# A nanobody against a PepSY domain-containing protein

Our target today is a PepSY domain-containing protein from Methyloceanibacter, possibly just one domain of it. Its site combines a stretch of helix, a strand and nearby loops.

Here is the target: MRILITAFALMFAMTTASFATDEALTEEQVEGVQTAIKAMGCTVEDTDIEMEKSGYEAEDVVCEDDVQYDVYLDKDFKVTNKVKED

And here is our starting binder, a 120-residue nanobody: QVQLQESGGGLVQAGGSLRLSCAASGSISSIYLMGWYRQAPGKQRELVAAIIEGGPANYANSVKGRFTISRDNAANTVYLQMNSLKPEDTAVYYCNVGITVSPDYQQFYWGQGTQVTVSS

The two are predicted to dock like this:
């Protein structure tokens, strides 16, 4: 009883937001973010790109090492910040 | 408190050359990335060339073999040598500089843009 409810509910709550955001992005938006990420020598999955009110966020970005980063862009696909994930 | 000074744009005939410069000044701890983007009227901004600290230069396919990016680390300056210019290269060119603020955080700055116009 406890194992089924606790684990499934927690995982379900953590994952629901990203699906809707992915459906909203156009090919142009995905390409704009991907171009900026590639210019930094990094990679990101299309499904890890989210639209934000002020622009875009690329999550789980991988660069030259095994470390993952969050990268923020404005609406013109200009990178503003790169932050190491915990 | 990082300022970028772009120069070197202008009008040139097709087949000609231009050299863009971008000097970064202010509170600069270390430079992570320097590069150039361009945007033509009614088009999406696109990468032209970028160079990462300790890494190779990266170029858009449309400029490979014609453009060369280089940096002078002592002067915190990035250059773009543009040869064999075509009318399709007409755009505003923007300098981009990424600064390592701490081991876990880079912040990026963008120039105001410099116009390059290539006449046929």
């Amino acid at each position: 009883m406890r194992i089924l409810i606790t684990a499934f509910a927690l995982m379900f709550a953590m994952t629901t937001a990203s699906f809707a955001t992915d459906e909203a992005l156009t090919e142009e938006q995905v390409e704009g973010v991907q171009t900026a990420i590639k210019a930094m020598g990094c990679t990101v999955e299309d499904t890890d790109i989210e639209m934000e009110k002020s622009g875009y966020e690329a999550e789980d970005v991988v660069c030259e090492d095994d470390v993952q980063y969050d990268v923020y862009l404005d609406k013109d696909f200009k990178v503003t910040n790169k932050v190491k994930e915990d | 408190q990082v300022q970028l000074q772009e120069s070197g744009g202008g009008l040139v005939q097709a087949g000609g050359s231009l050299r863009l410069s971008c000097a970064a000044s202010g509170s600069i701890s270390s430079i992570y990335l320097m590069g150039w983007y361009r945007q033509a009227p009614g088009k999406q901004r696109e990468l032209v060339a970028a160079i990462i600290e300790g890494g190779p230069a990266n170029y858009a396919n449309s400029v490979k073999g014609r453009f060369t990016i280089s940096r002078d680390n002592a002067a915190n300056t990035v250059y773009l040598q543009m040869n064999s210019l075509k009318p399709e290269d007409t755009a505003v060119y923007y300098c981009n500089v990424g600064i390592t603020v701490s081991p876990d955080y880079q912040q990026f700055y963008w120039g105001q843009g410099t116009q390059v116009t290539v006449s046929s």

Numbering runs sequentially along each chain, without an antibody scheme. On the target, the helix includes Ala39 and Met40, and the strand runs from Thr80 to Lys84. Every structure and every change in binding we discuss is predicted, not measured. Each mutant is made from the best binder so far, which I'll call the template.

## CDR3 and the target's strand

With p.Asn58Tyr and p.Tyr105Ile in place, the target is predicted to be engaged worse than by the template. In CDR3, Tyr105 hydrogen-bonds to the target's Asn81 and rests against it and Val83; isoleucine lacks that bond and only grazes the strand. In CDR2, Asn58 brushes the helix, while tyrosine finds no steady partner. The lost bond may matter, but we can't separate the two substitutions.

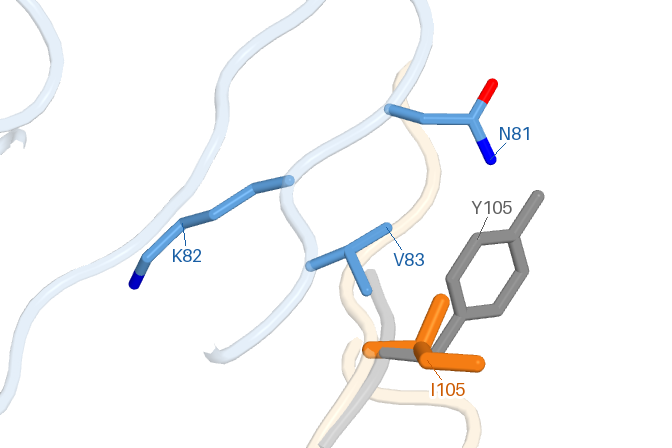
Here is p.Tyr105Ile beside target Asn81, Lys82 and Val83, with the old side chain gray, the new one orange and the target blue. Each close-up shows one of several predicted models, with close polar atoms joined by dashes; the discussion ignores those that don't recur across predictions.

Under p.Phe108Glu, predicted binding is far worse, and no reliable complex emerges. Phe108, in CDR3, nestles against the target's Met40, Val79, Thr80 and Asn81, with a backbone hydrogen bond to Thr80. A carboxylate is probably a poor substitute for a ring in this partly greasy spot.

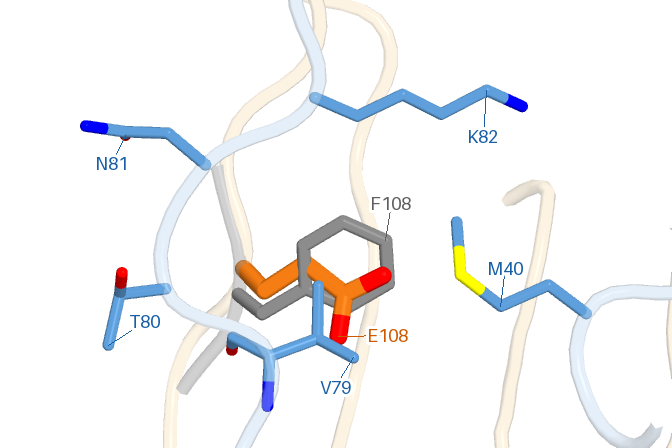
We see p.Phe108Glu with target Met40 and Val79 through Lys82.

Introducing p.Gln106Leu is expected to lower binding sharply, again leaving the pose uncertain. Gln106 of CDR3 lies against the target's Lys82, and their backbones hydrogen-bond. Leucine could in principle do both, so the contacts don't explain this drop.

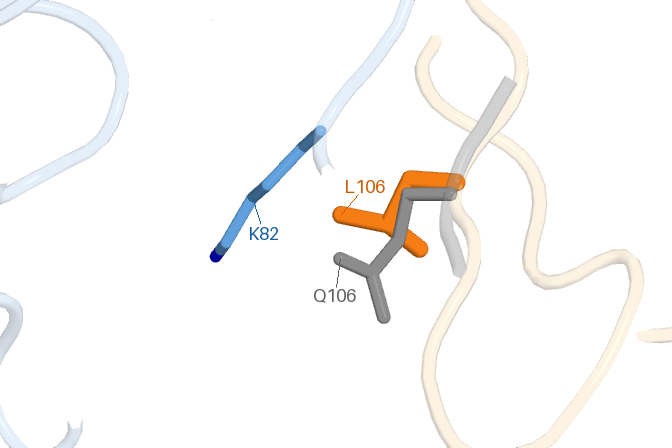
This is p.Gln106Leu beside target Lys82.

## CDR1 and the flanks of the CDR3 contact

With p.Tyr32Leu and p.Tyr105Phe, modelled engagement is worse than the template's. Tyr32, in CDR1, hydrogen-bonds to the target's Lys82 and the backbone of Met40. Leucine holds neither, and the binder's Leu33 and Ile52 also leave Met40. Phe105 still lies against target Asn81 and Val83 but has no hydroxyl to bond with Asn81. Either polar loss could be responsible.

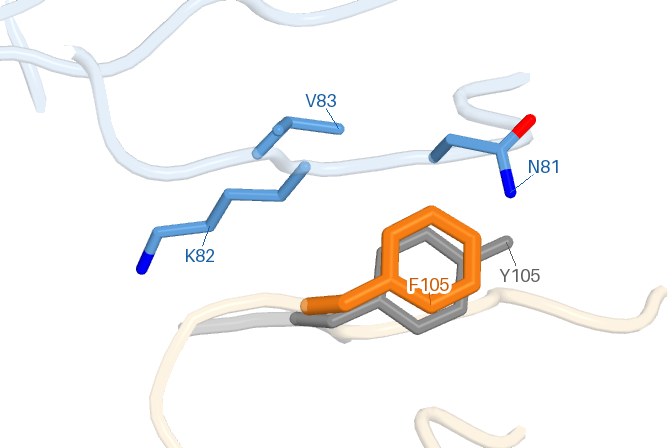
Here p.Tyr105Phe appears with target Asn81, Lys82 and Val83.

Under p.Asp104Ile, computed binding is worse. Yet isoleucine keeps what this CDR3 aspartate has: a backbone hydrogen bond and packing with the target's Lys84. Perhaps a negative charge helps near that lysine, although no salt bridge appears.

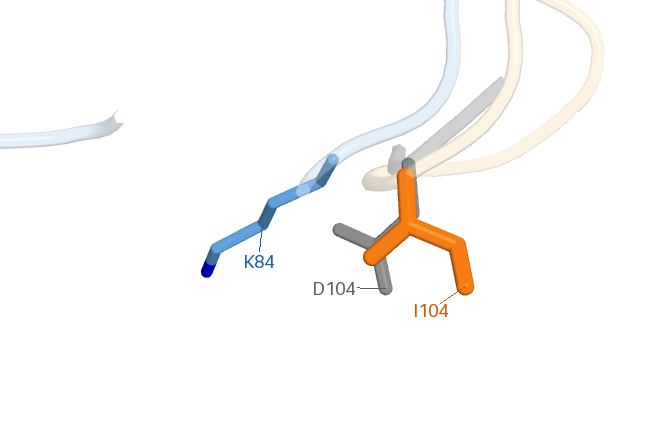
We see p.Asp104Ile next to target Lys84.

Introducing p.Tyr32Lys and p.Phe108Leu is predicted to lower binding greatly, with no convincing pose. Lysine brings a positive charge where Tyr32 bonds to the target's Lys82, and leucine removes the flat ring lying over target Val79 and its neighbours. Both are plausible culprits.

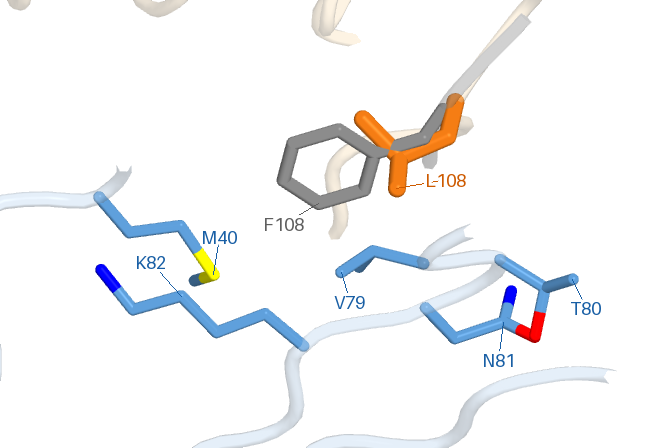
This is p.Phe108Leu, laid onto the template's pose, with target Met40 and Val79 through Lys82.

With p.Asp104Ser, we expect the target to be engaged worse than by the template. Serine preserves the backbone bond and packing with target Lys84, and the binder's Phe108 even gains contact with Lys82. So a small polar residue falls short just as a greasy one does, which suggests that aspartate's charge contributes.

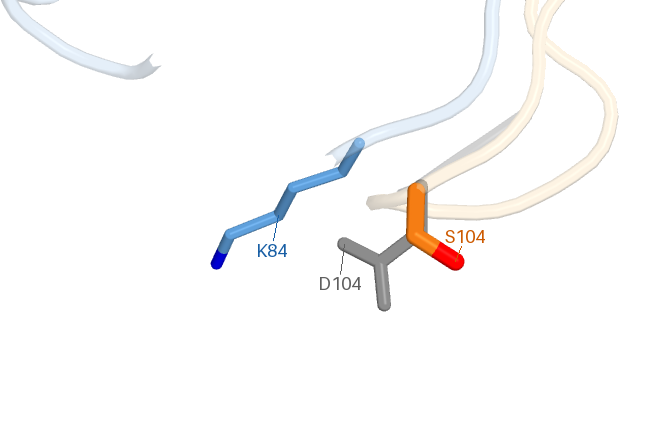
Here is p.Asp104Ser beside target Lys84.

Under p.Tyr32Ile, predicted binding is worse. The hydrogen bonds to the target's Met40 and Lys82 vanish, isoleucine makes no lasting contact, and the binder's neighbouring Leu33 comes off Met40. This time Tyr32 changes alone, so we can infer that its long reach and hydroxyl are useful.

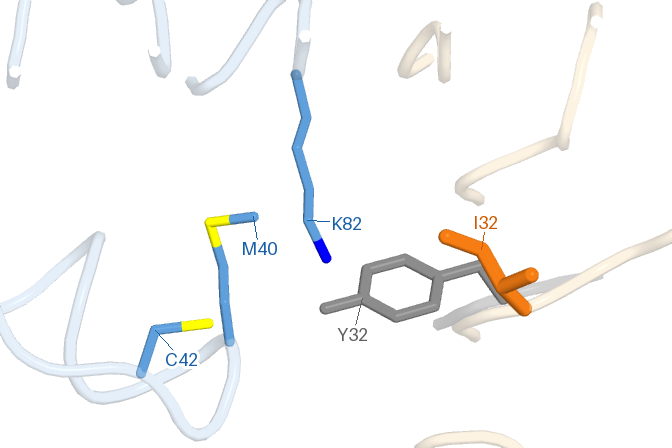
We see p.Tyr32Ile with target Met40, Cys42 and Lys82.

Introducing p.Gln107Thr and p.Phe108Met should, by the prediction, lower binding steeply, and the binder has no dependable placement. Gln107, in CDR3, only skims the target's Thr80 and Asn81, whereas Phe108 is closely engaged. I suspect flexible methionine can't replace the ring, though threonine may share the blame.

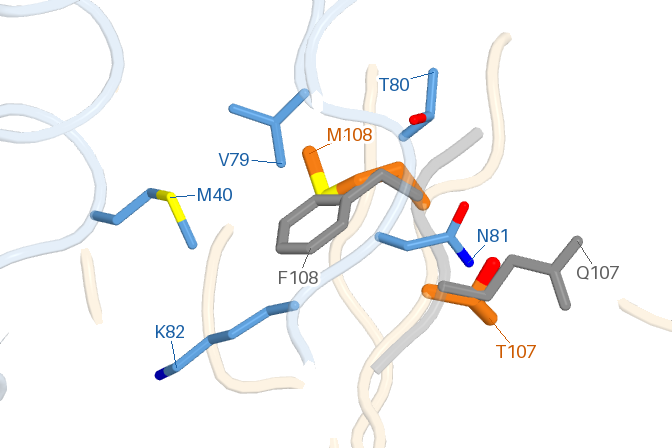
This shows p.Gln107Thr and p.Phe108Met with target Met40 and Val79 through Lys82.

With p.Tyr32Trp and p.Ile52Val, the modelled target is engaged worse than by the template. Tryptophan leans on the target's Met40 and Lys82 but makes neither of tyrosine's hydrogen bonds. In CDR2, the shorter Val52 keeps isoleucine's contact with Met40, and the binder's Ala50 newly touches target Ala39. Packing apparently doesn't repay the lost bonds, though valine's share is unknown.

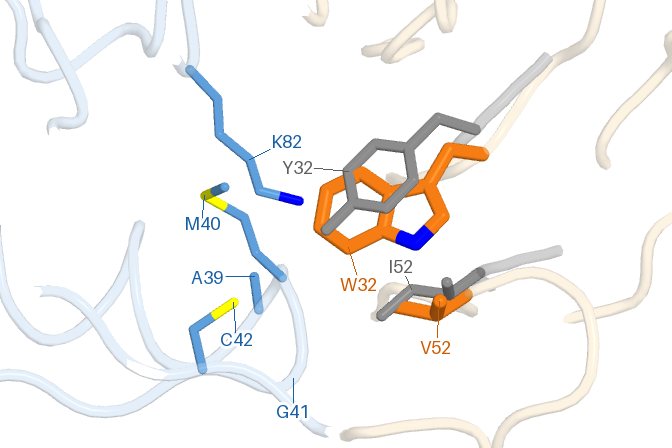
Here are p.Tyr32Trp and p.Ile52Val with target Ala39 through Cys42 and Lys82.

## CDR2, the target's loops and Lys84

Under p.Gly55Arg, computed binding is better, and this mutant becomes the template. Gly55, in CDR2, has no steady contact. Arginine reaches the target's loops, forming a salt bridge with Glu64, packing against Glu64 and Gly41, and hydrogen-bonding to the backbones of Met40 and Gly41. Its long, positive side chain seems well matched to an acid with backbone carbonyls nearby.

The rest of the binder adjusts: framework Tyr37 meets target Ala39, Tyr32 and Leu33 release Met40, and Gln44 stops packing against Glu28.

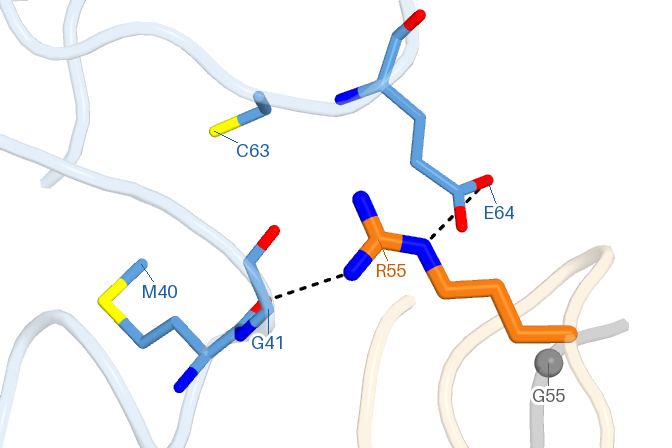
We see p.Gly55Arg with target Met40, Gly41, Cys63 and Glu64.

Introducing p.Pro103Gly and p.Asp104Ser is expected to lower binding drastically, leaving no trustworthy pose. Pro103 has no steady target contact, but exchanging rigid proline for flexible glycine may loosen CDR3 just where position 104 pairs with the target's Lys84. Serine alone cost less, although on the earlier template.

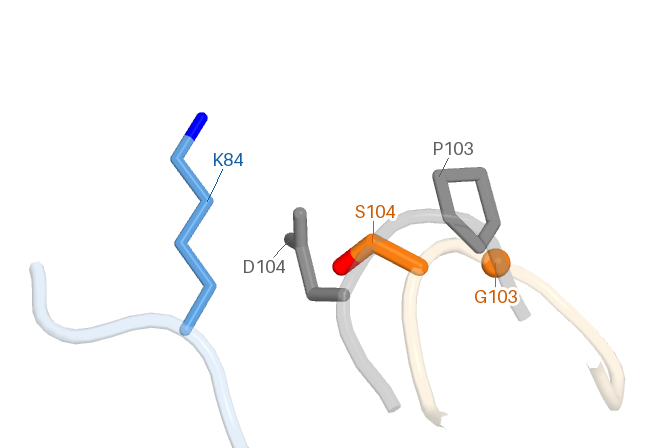
This shows p.Pro103Gly and p.Asp104Ser, laid onto the template's pose, near target Lys84.

With p.Tyr32His and p.Asp104Glu, predicted engagement is far worse than the template's, and the complex is unresolved. Histidine may be too short to inherit Tyr32's bond to the target's Lys82. Glutamate keeps the charge near target Lys84 but extends it farther. Retaining that charge isn't enough here, and we can't say which substitution does the damage.

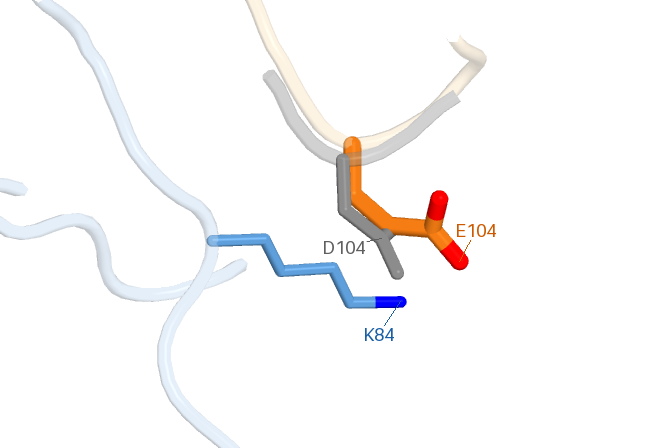
Here is p.Asp104Glu, laid onto the template's pose, beside target Lys84.

Under p.Arg55Leu and p.Phe108Ser, modelled binding is far worse, with no credible arrangement. Leucine can't reproduce arginine's salt bridge to the target's Glu64 or its bonds to the target backbone, and serine is too small to cover Val79 through Lys82. Two anchors probably go at once.

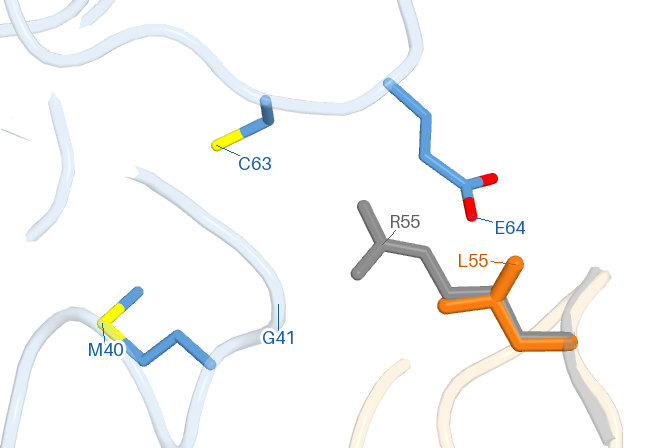
We see p.Arg55Leu, laid onto the template's pose, with target Met40, Gly41, Cys63 and Glu64.

## The helix and the middle of the strand

Introducing p.Asn58Arg and p.Tyr105Gln is predicted to raise binding, and both enter the template. Where Asn58 has no stable partner, arginine hydrogen-bonds to the backbone of the target's Ala39. Gln105 packs less than tyrosine but keeps the Val83 contact and the Asn81 hydrogen bond, which isoleucine and phenylalanine both lacked.

In the framework, Arg45 gains a bond to target Phe77's backbone and its charge moves away from Lys78, while Gln44 and Leu47 let go of target Glu28 and Ala39, respectively. Neither substitution can claim the gain alone.

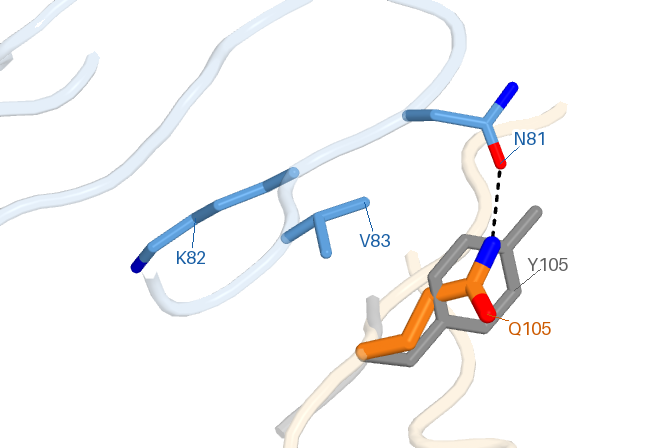
This is p.Tyr105Gln with target Asn81, Lys82 and Val83.

With p.Arg58Leu and p.Gln106Glu, we expect worse engagement than the template gives. Glu106 keeps the backbone bond and packing with the target's Lys82 and adds a salt bridge, but the binder's Tyr32 loses its bond to that lysine. Leu58 gives up the bond to target Ala39, and Arg55 no longer packs against Glu64. The new bridge seems not to cover these losses.

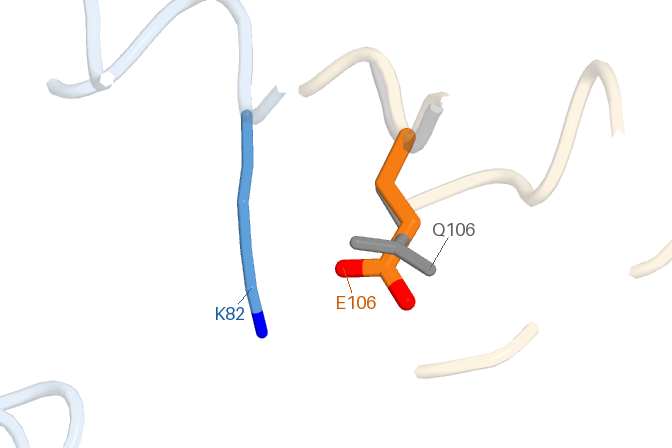
Here is p.Gln106Glu beside target Lys82.

Under p.Gln106Val and p.Phe108Tyr, computed binding is better, and we carry both forward. Val106 keeps the backbone bond and packing with the target's Lys82. Tyr108 keeps phenylalanine's contacts with Val79 through Lys82, including the backbone bond to Thr80. Elsewhere, the binder's Gln44 meets target Thr35, Arg55 loses its packing on Glu64, and Arg45 drops its Phe77 bond and again nears positive Lys78.

These contacts don't explain the gain. Valine's branching near the backbone favors extended strands, which might distinguish it from leucine, but the tyrosine could equally be responsible.

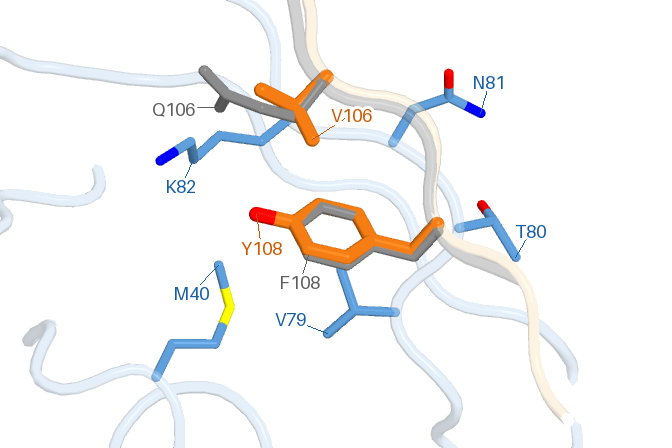
We see p.Gln106Val and p.Phe108Tyr with target Met40 and Val79 through Lys82.

## What this target wants

That mutant is our best overall, predicted to bind far better than the starting nanobody, with a confidently modelled interface. It carries p.Gly55Arg, p.Asn58Arg, p.Tyr105Gln, p.Gln106Val and p.Phe108Tyr.

Here is its sequence: QVQLQESGGGLVQAGGSLRLSCAASGSISSIYLMGWYRQAPGKQRELVAAIIEGRPARYANSVKGRFTISRDNAANTVYLQMNSLKPEDTAVYYCNVGITVSPDQVQYYWGQGTQVTVSS

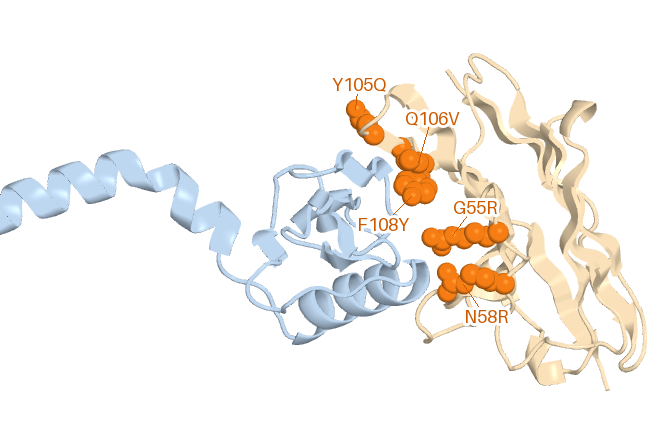
The whole final complex shows the target in pale blue, the binder in pale orange and the substituted side chains as orange spheres.

So what do the predictions favor? First, a CDR3 paired along the target's strand, with binder positions 104, 106 and 108 bonding backbone to backbone with Lys84, Lys82 and Thr80. They favor aspartate at 104, a side chain at 105 that can hydrogen-bond to Asn81, and an aromatic ring at 108, where valine at 106 accompanies tyrosine well. Framework Trp110 and Arg45, never varied, continue the contact along target Val79, Lys78 and Asp76.

Around that core, they favor the binder's Tyr32 bonding to target Lys82 and Arg55 bridging to Glu64, the one steady contact this arginine retains in the final model. Arg58 is less certain, since it arrived with another substitution and its bond to Ala39 doesn't persist.

On the binder, the predictions argue against losing the ring at 108, putting leucine at 106, replacing Tyr32 or Asp104, and probably loosening Pro103. Above all, they favor keeping the strand pairing intact while a long, positive side chain reaches from CDR2 to the target's Glu64.